Variants of a minibinder against a putative pyridoxamine 5'-phosphate oxidase domain protein

Target sequence: MDTVTPLPADFLEALAKHDEVLVTSREGTTRGTVPTWFVIAPPGVVYLFSFAFSEKARRWRADPWVRLSVPGEPARSVEGAVHVVEPADVDDVTAMLIVDRWAMQGAPTVEGLRRTLRDRVHVLVRVEGQSA

Starting binder sequence: DEIYRRDLIFIRMALRAYERLKSVPHATSEDFDKLDDLIEKNADILLSAGNLEAAIPRIEKKFSRFIDRVKRR

Predicted structure:
């Protein structure tokens, strides 16, 4: 059933100790690395949530490639693929995980989260591992 | 509901700052990434402020100082 490739467990274990992940993304020859709030979710994926107008969000939409790095540990990094999550595709479990973490950022309810995604104020992406 | 209203105020402040940086012809993708980070790190300040009217100009001043530094470069 699942074609989702989880990110490496040891990477996720190290990342879980931090509030932000360093996300490297690209568009053509332009690259940017920014610290980003994240949620680790089953089966081993990372959700990223940002204002839709941000440069990092634009790159995520343009090119699915990213590199995630543990802050302060540049050797602890993995490559992944970004998938934009449509508002209708956010299941209740995922929504609750995001809201529990995002509560300090003004989306304290699942309804609030779905509304901000529907209105295209924020964008939600899922980072999955890459298969060889 | 009050959190939602403050979020809308903050979004307007952020969009205004973004438009100002877009008007700077030498601004780079890195400059926009830095502005985005500054915006995100200040979201909680407005949402939790005891005095909203005082918080708004303080946050806008931070955005303006950043944009002015980019302009002077």
């Amino acid at each position: 059933m699942d074609t989702v490739t989880p990110l490496p467990a040891d990477f996720l274990e190290a990342l879980a100790k931090h509030d932000e992940v360093l996300v490297t993304s690209r568009e053509g020859t332009t690259r940017g690395t920014v610290p980003t709030w994240f949620v680790i979710a089953p089966p081993g994926v990372v959700y990223l949530f940002s204002f839709a107008f941000s440069e990092k969000a634009r790159r995520w939409r343009a090119d699915p490639w990213v590199r995630l790095s543990v802050p302060g540990e540049p050797a602890r990094s993995v490559e992944g693929a970004v998938h934009v999550v449509e508002p209708a595709d956010v299941d209740d479990v995922t929504a609750m995980l995001i809201v529990d973490r995002w509560a300090m950022q003004g989306a304290p309810t699942v309804e609030g989260l779905r509304r901000t995604l529907r209105d295209r104020v924020h964008v939600l992406v899922r980072v999955e591992g890459q298969s060889a | 509901d009050e959190i939602y209203r403050r979020d809308l105020i903050f979004i307007r402040m952020a969009l205004r700052a973004y438009e100002r940086l877009k008007s700077v012809p030498h601004a780079t993708s890195e400059d926009f990434d830095k502005l985005d980070d500054l915006i995100e790190k200040n979201a909680d300040i407005l949402l939790s402020a005891g005095n909203l009217e005082a918080a708004i100009p303080r946050i806008e001043k931070k955005f303006s100082r950043f944009i002015d530094r980019v302009k002077r470069r």

The target is a pyridoxamine 5'-phosphate oxidase putative domain-containing protein from the Terrabacteria group. The site centres on its Phe51 and Phe53, bordered by the charged Glu20, Glu55, Lys56 and Arg59. The 73-residue binder covers the two rings with helix 1, which also reaches target Arg115 and Val121, while helix 2 meets Phe51 and the charged border.

All structures and binding outcomes here come from computation rather than experiment. Each variant is made from, and compared with, the best design so far, called the incumbent.

Variant 1. A14L and D44F replace binder Ala14, which rests on target Phe53, and Asp44, which touches target Met104. Per the model, binding moves neither up nor down, and the starting design remains the incumbent. Leu14 reaches both target rings and Phe44 shifts to target Trp37, so the added bulk seems to fit without net benefit.

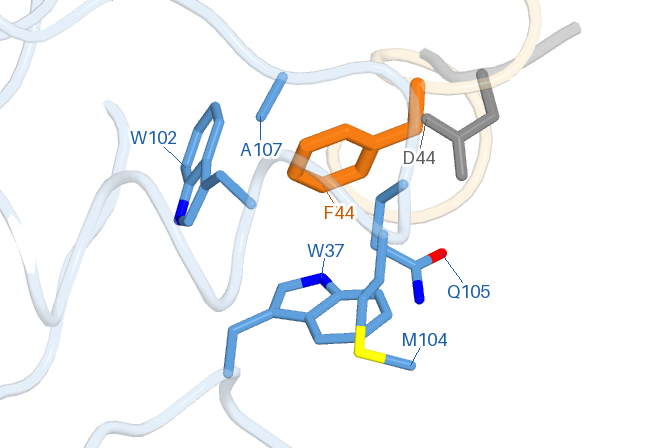
D44F near target Trp37, Met104 and Gln105, with the old side chain gray, the new one orange and target residues blue. Only one of the repeated predictions is pictured each time, with dashes for its possible hydrogen bonds; the text goes by what most predictions agree on, which may be fewer bonds.

Variant 2. A14E and D33H alter Ala14, next to target Phe53, and Asp33, which touches target Val34 and forms a salt bridge with Arg59. Together they give a predicted affinity that is compromised. No reliable pose emerges, but a charge beside the aromatic ring or the loss of the bridge could be responsible.

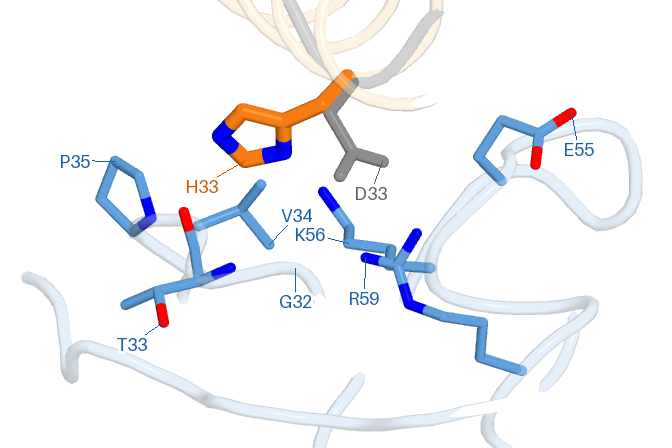
D33H laid onto the earlier design's pose, near target Val34 and Arg59.

Variant 3. I39S puts a small polar residue in place of Ile39, which lies against target Phe51. With this mutation, computed binding stays put. Ser39 makes no lasting contact, but binder Ala43 now meets Phe51 and binder Asp36 hydrogen-bonds to the backbone of target Lys56, which may compensate.

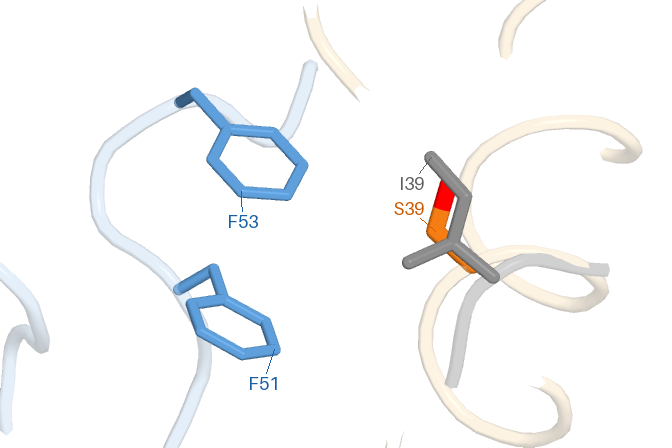
I39S beside target Phe51 and Phe53.

Variant 4. L15V shortens Leu15, a neighbour of target Phe53. Modelled binding stays about level with the incumbent, which is retained. Val15 still reaches the ring, suggesting that a smaller aliphatic group suffices, and binder Tyr4 gains a hydrogen bond to target Arg115.

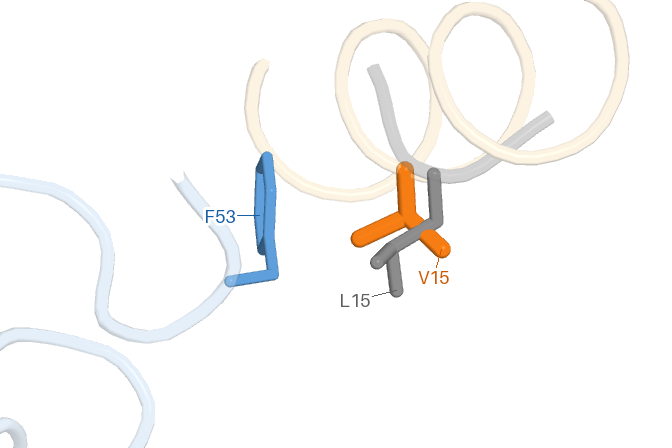
L15V beside target Phe53.

Variant 5. L15F and S29E change Leu15, against target Phe53, and Ser29, which hydrogen-bonds to target Arg59. Introduced into the binder, they reduce the expected affinity. The complex cannot be placed with confidence; crowding at Phe53 is plausible, but neither mutation is isolated.

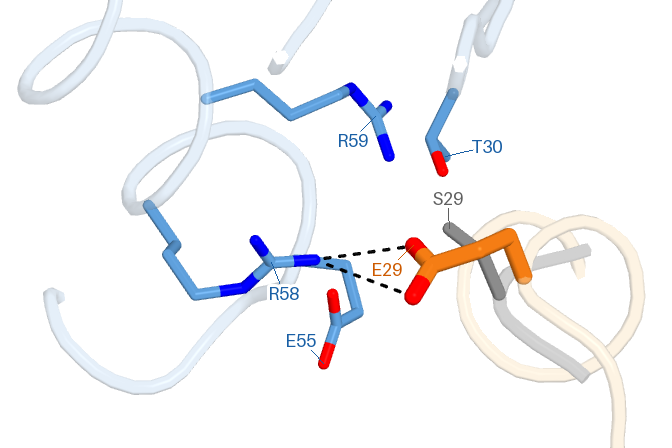
S29E near target Thr30, Glu55, Arg58 and Arg59.

Variant 6. D33R and E40V remove two binder acids: Asp33 pairs with target Arg59, while Glu40 pairs with target Lys56, hydrogen-bonds to Ser50 and touches Phe51. If both are made, predicted binding goes down. The pose is uncertain, though losing both partners of this basic patch is a likely cost.

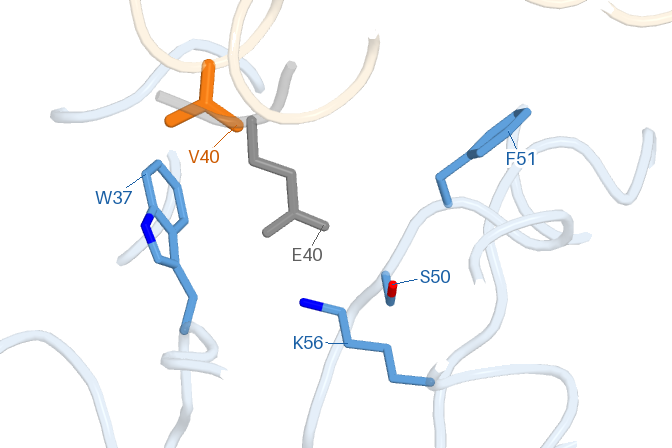
E40V near target Ser50, Phe51 and Lys56.

Variant 7. K41F replaces Lys41, the salt-bridge partner of target Glu20. Per the model, binding moves downward. There is no dependable pose to inspect, but a phenyl ring cannot pair with a carboxylate, so this single mutation suggests that the lysine's charge matters.

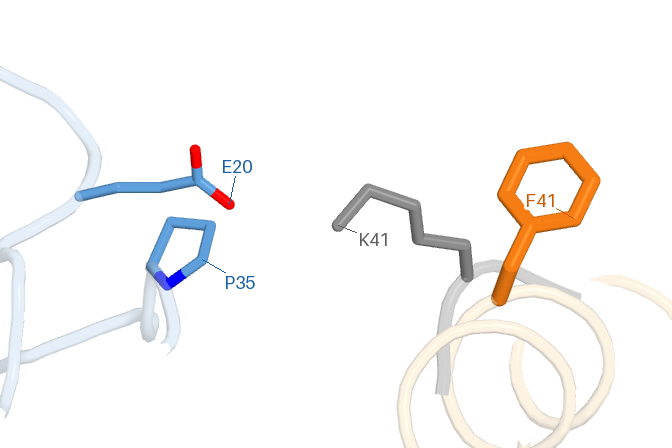
K41F beside target Glu20 and Pro35.

Variant 8. Y4W and D33K change Tyr4, which lies on target Arg115, and Asp33, the partner of target Arg59. The pair gives a lower computed affinity and leaves the binding mode unresolved. A lysine facing Arg59 may be repelled, although the larger ring at position 4 could also contribute.

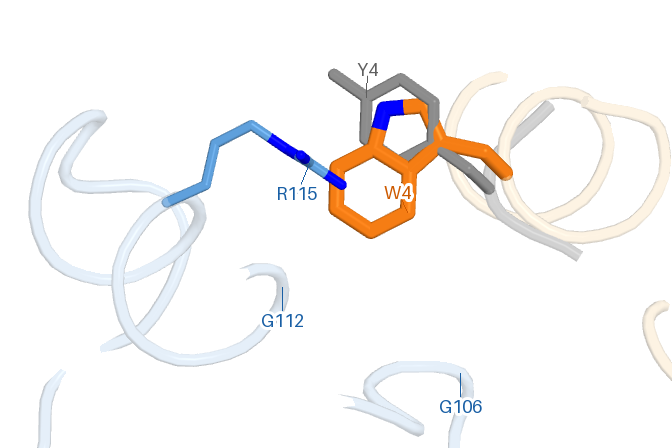
Y4W laid onto the earlier design's pose, near target Gly106, Gly112 and Arg115.

Variant 9. L15W and D36R enlarge Leu15, on target Phe53, and Asp36, on target Ser54. With these in place, binding is predicted to fall. No trustworthy pose results; two bulky side chains may be more than this target loop accommodates.

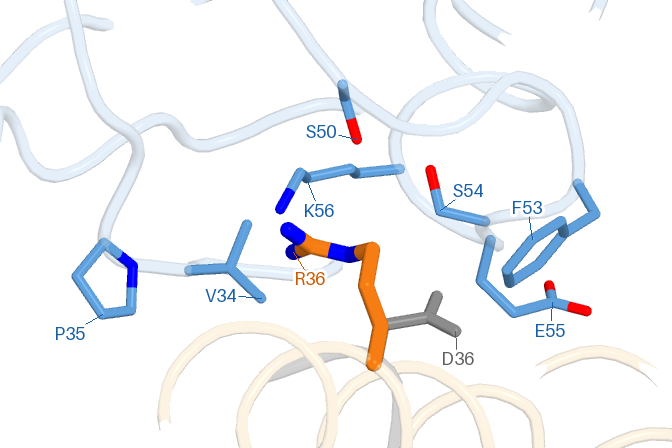
D36R laid onto the earlier design's pose, near target Phe53, Ser54, Glu55 and Lys56.

Variant 10. Y18R replaces Tyr18, which leans on target Phe53. Modelled binding moves sharply upward, and this variant becomes the incumbent. Arg18 keeps the ring contact, hydrogen-bonds to the Phe53 backbone and forms a salt bridge with target Glu55. Binder Ile39 also gains contact with Phe53, and binder Ala43 with Phe51. Arginine probably suits the spot because its aliphatic stem covers the ring while its charged tip engages the polar groups alongside. This apparently outweighs a new approach of binder Asp36 to the like-charged Glu55.

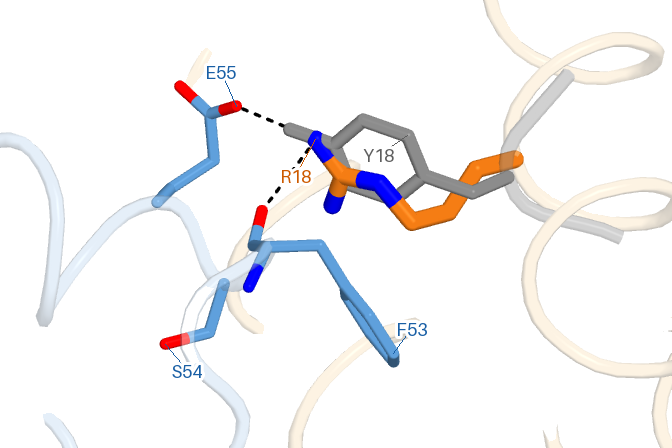
Y18R beside target Phe53, Ser54 and Glu55.

Variant 11. L15V and R18L alter two binder residues on target Phe53, of which Arg18 also bonds to its backbone and to Glu55. They give a predicted affinity that is severely compromised. Leu18 retains only the ring contact, and Val15 no longer holds the target steadily. Since L15V alone is neutral in the starting design, the loss of arginine's polar bonds is the likelier cause.

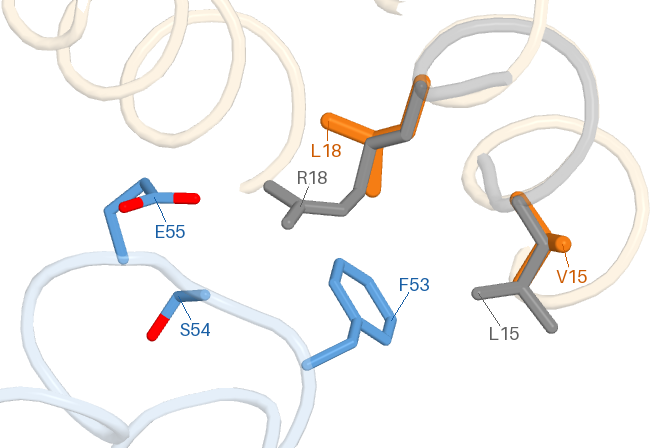
R18L and L15V near target Phe53, Ser54 and Glu55.

Variant 12. I11V and F32L trim Ile11, which touches target Phe51 and Val121, and Phe32, which lies along target Glu55. If both are made, computed binding goes up, and the pair is carried forward. Val11 contacts Phe51 and Phe53, Leu32 stays on Glu55, and binder Glu40 loses its contacts with target Ser50 and Phe51. Smaller side chains may seat the helices better, but the contacts do not clearly explain the gain.

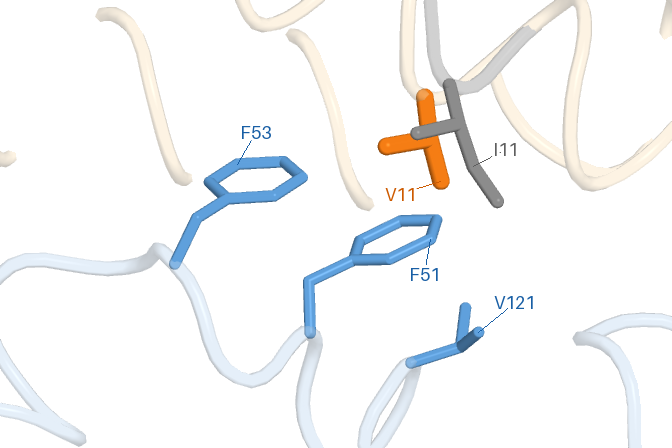
I11V near target Phe51, Phe53 and Val121.

Variant 13. I39K places a charge at Ile39, which now spans target Phe51 and Phe53. Per the model, binding moves steeply downward. Lys39 touches only Phe53, and binder Arg18 loses both its packing and its hydrogen bond there. Serine is tolerated at position 39 in the starting design, so the trouble is probably a long, charged side chain disturbing Arg18.

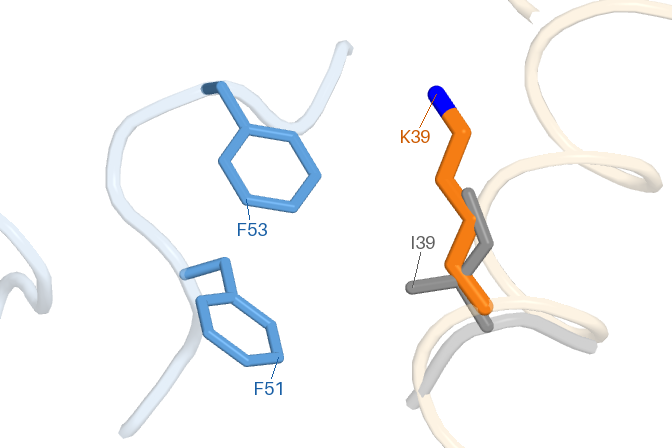
I39K beside target Phe51 and Phe53.

Variant 14. L32I and D36S change Leu32, on target Glu55, and Asp36, which touches target Ser54 and hydrogen-bonds to the Glu55 backbone. Introduced together, they greatly weaken the expected affinity, and no pose is well defined. Any relief of repulsion with Glu55 may be outweighed by a lost hydrogen bond or by the poor fit of a β-branched residue in the helix.

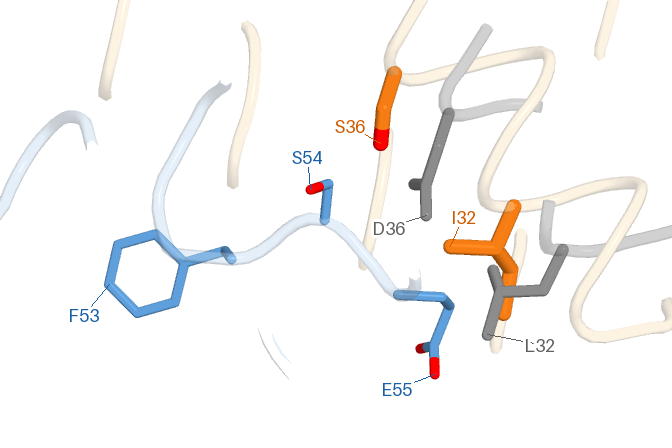
D36S and L32I near target Phe53, Ser54 and Glu55.

Variant 15. D7T and F10Y replace Asp7, which only grazes target Phe51, Thr116, Val121 and His122, and Phe10, which sits on Phe51. With both made, predicted binding rises, giving a new incumbent. Thr7 remains peripheral and Tyr10 stays on Phe51. Elsewhere, binder Tyr4 reaches target Val121, binder Asp37 meets target Val34, and binder Glu40 regains its hydrogen bond to target Ser50. The benefit may be an indirect adjustment of the fit, and neither mutation can be credited alone.

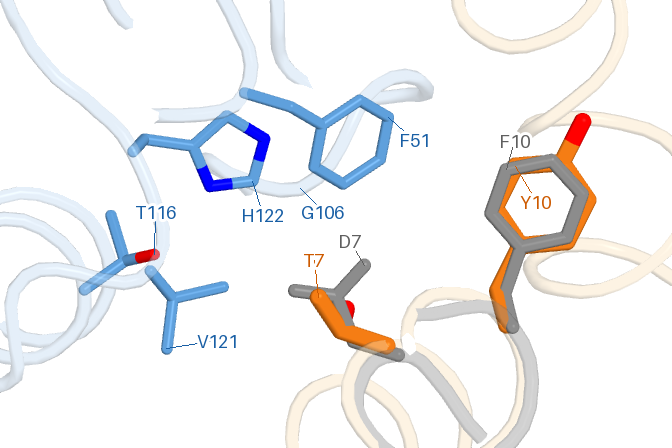
D7T and F10Y near target Phe51, Val121 and His122.

Variant 16. L15F and D36Y put rings at Leu15, on target Phe53, and Asp36, bonded to the target Glu55 backbone. Modelled binding drops far below the incumbent's. Phe15 touches Phe53 and Tyr36 spreads over target Phe53, Ser54 and Glu55, but the backbone bond is gone and binder Arg18 loses its hold on Phe53. The new rings appear to displace the arginine.

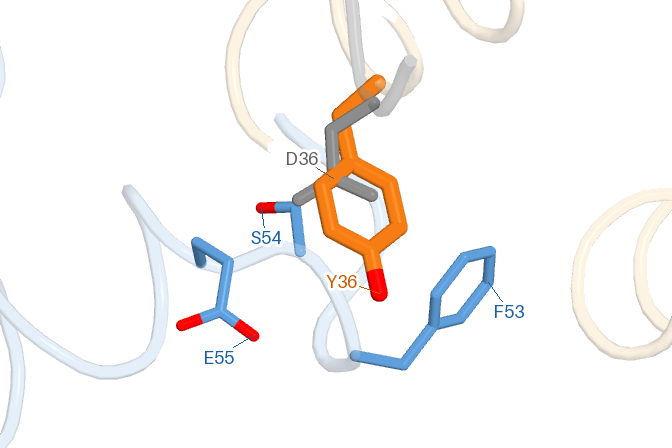
D36Y beside target Phe53, Ser54 and Glu55.

Variant 17. D37V and S48A replace Asp37, which touches target Val34 near the like-charged Glu20, and Ser48, which just brushes target Met104. They give a computed affinity that is conserved, and neither is kept. Both new residues make only marginal contact. Binder Lys41 loses a hydrogen bond to the backbone of target Pro35 and its contact with Trp37, perhaps cancelling any relief of repulsion.

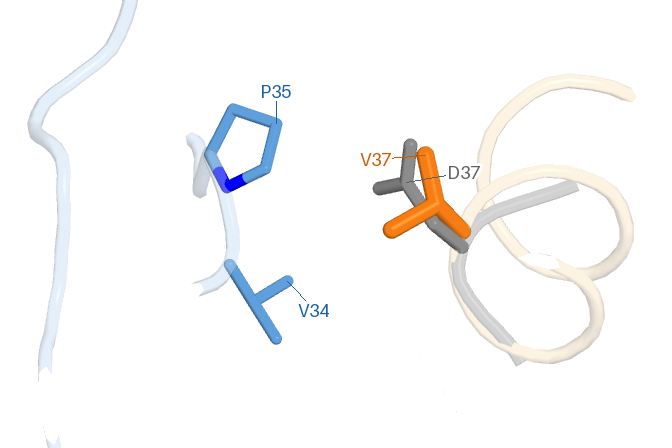
D37V beside target Val34 and Pro35.

Variant 18. Y4R replaces Tyr4, which nestles among target Arg115, Thr116, Asp119 and Val121 and hydrogen-bonds to Asp119. If this mutation is made, predicted binding stays put, and the incumbent stands. Arg4 forms a salt bridge with Asp119, but narrower packing and the nearby positive charge of Arg115 probably offset it.

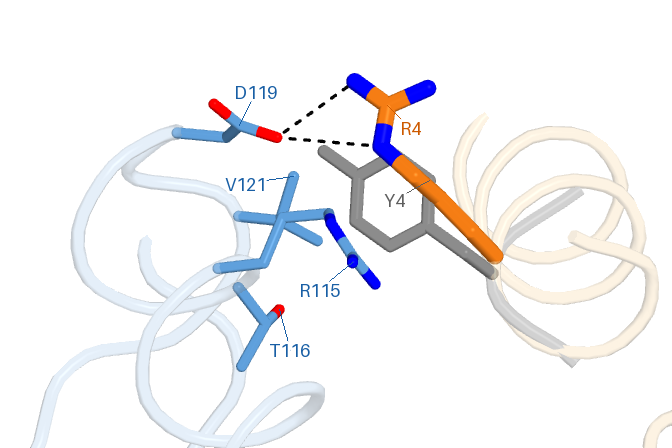
Y4R near target Arg115, Thr116, Asp119 and Val121.

The best design overall is variant 15, which carries D7T, F10Y, I11V, Y18R and F32L. It is predicted to bind far better than the start, and its interface is modelled with confidence.

Final binder sequence: DEIYRRTLIYVRMALRARERLKSVPHATSEDLDKLDDLIEKNADILLSAGNLEAAIPRIEKKFSRFIDRVKRR

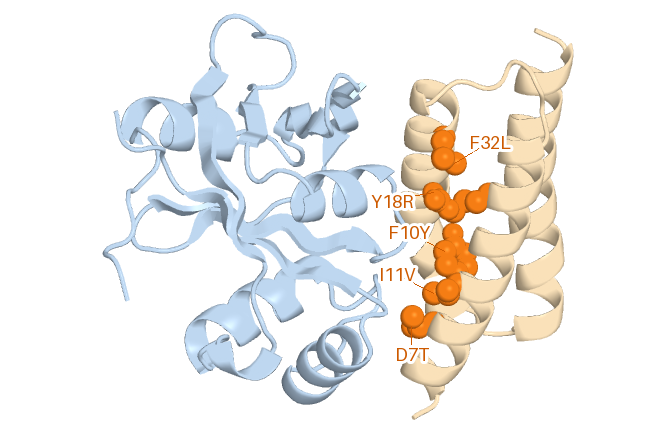
The final complex, with the target pale blue, the binder pale orange and side chains that differ from the start as orange spheres.

The predictions favor a binder that covers target Phe51 and Phe53 with uncharged side chains, here Tyr10, Val11, Ala14, Leu15, Ile39 and Ala43. The clearest preference is for arginine at binder position 18, which combines ring packing, a backbone hydrogen bond and a salt bridge to target Glu55. Around this core, the favored pattern is complementary charge: binder Asp33 with target Arg59, Glu40 with target Lys56, and Lys41 with target Glu20, although only the last is tested alone. Binder Leu32 and Asp36 sit against target Glu55, and binder position 4 accepts tyrosine or arginine facing target Asp119.

The predictions disfavor lysine at binder position 39, phenylalanine at 41, and changes that pull Arg18 off target Phe53. Large rings at position 15 and replacements of Asp33 or Asp36 also look best avoided, though that evidence comes entirely from paired mutations.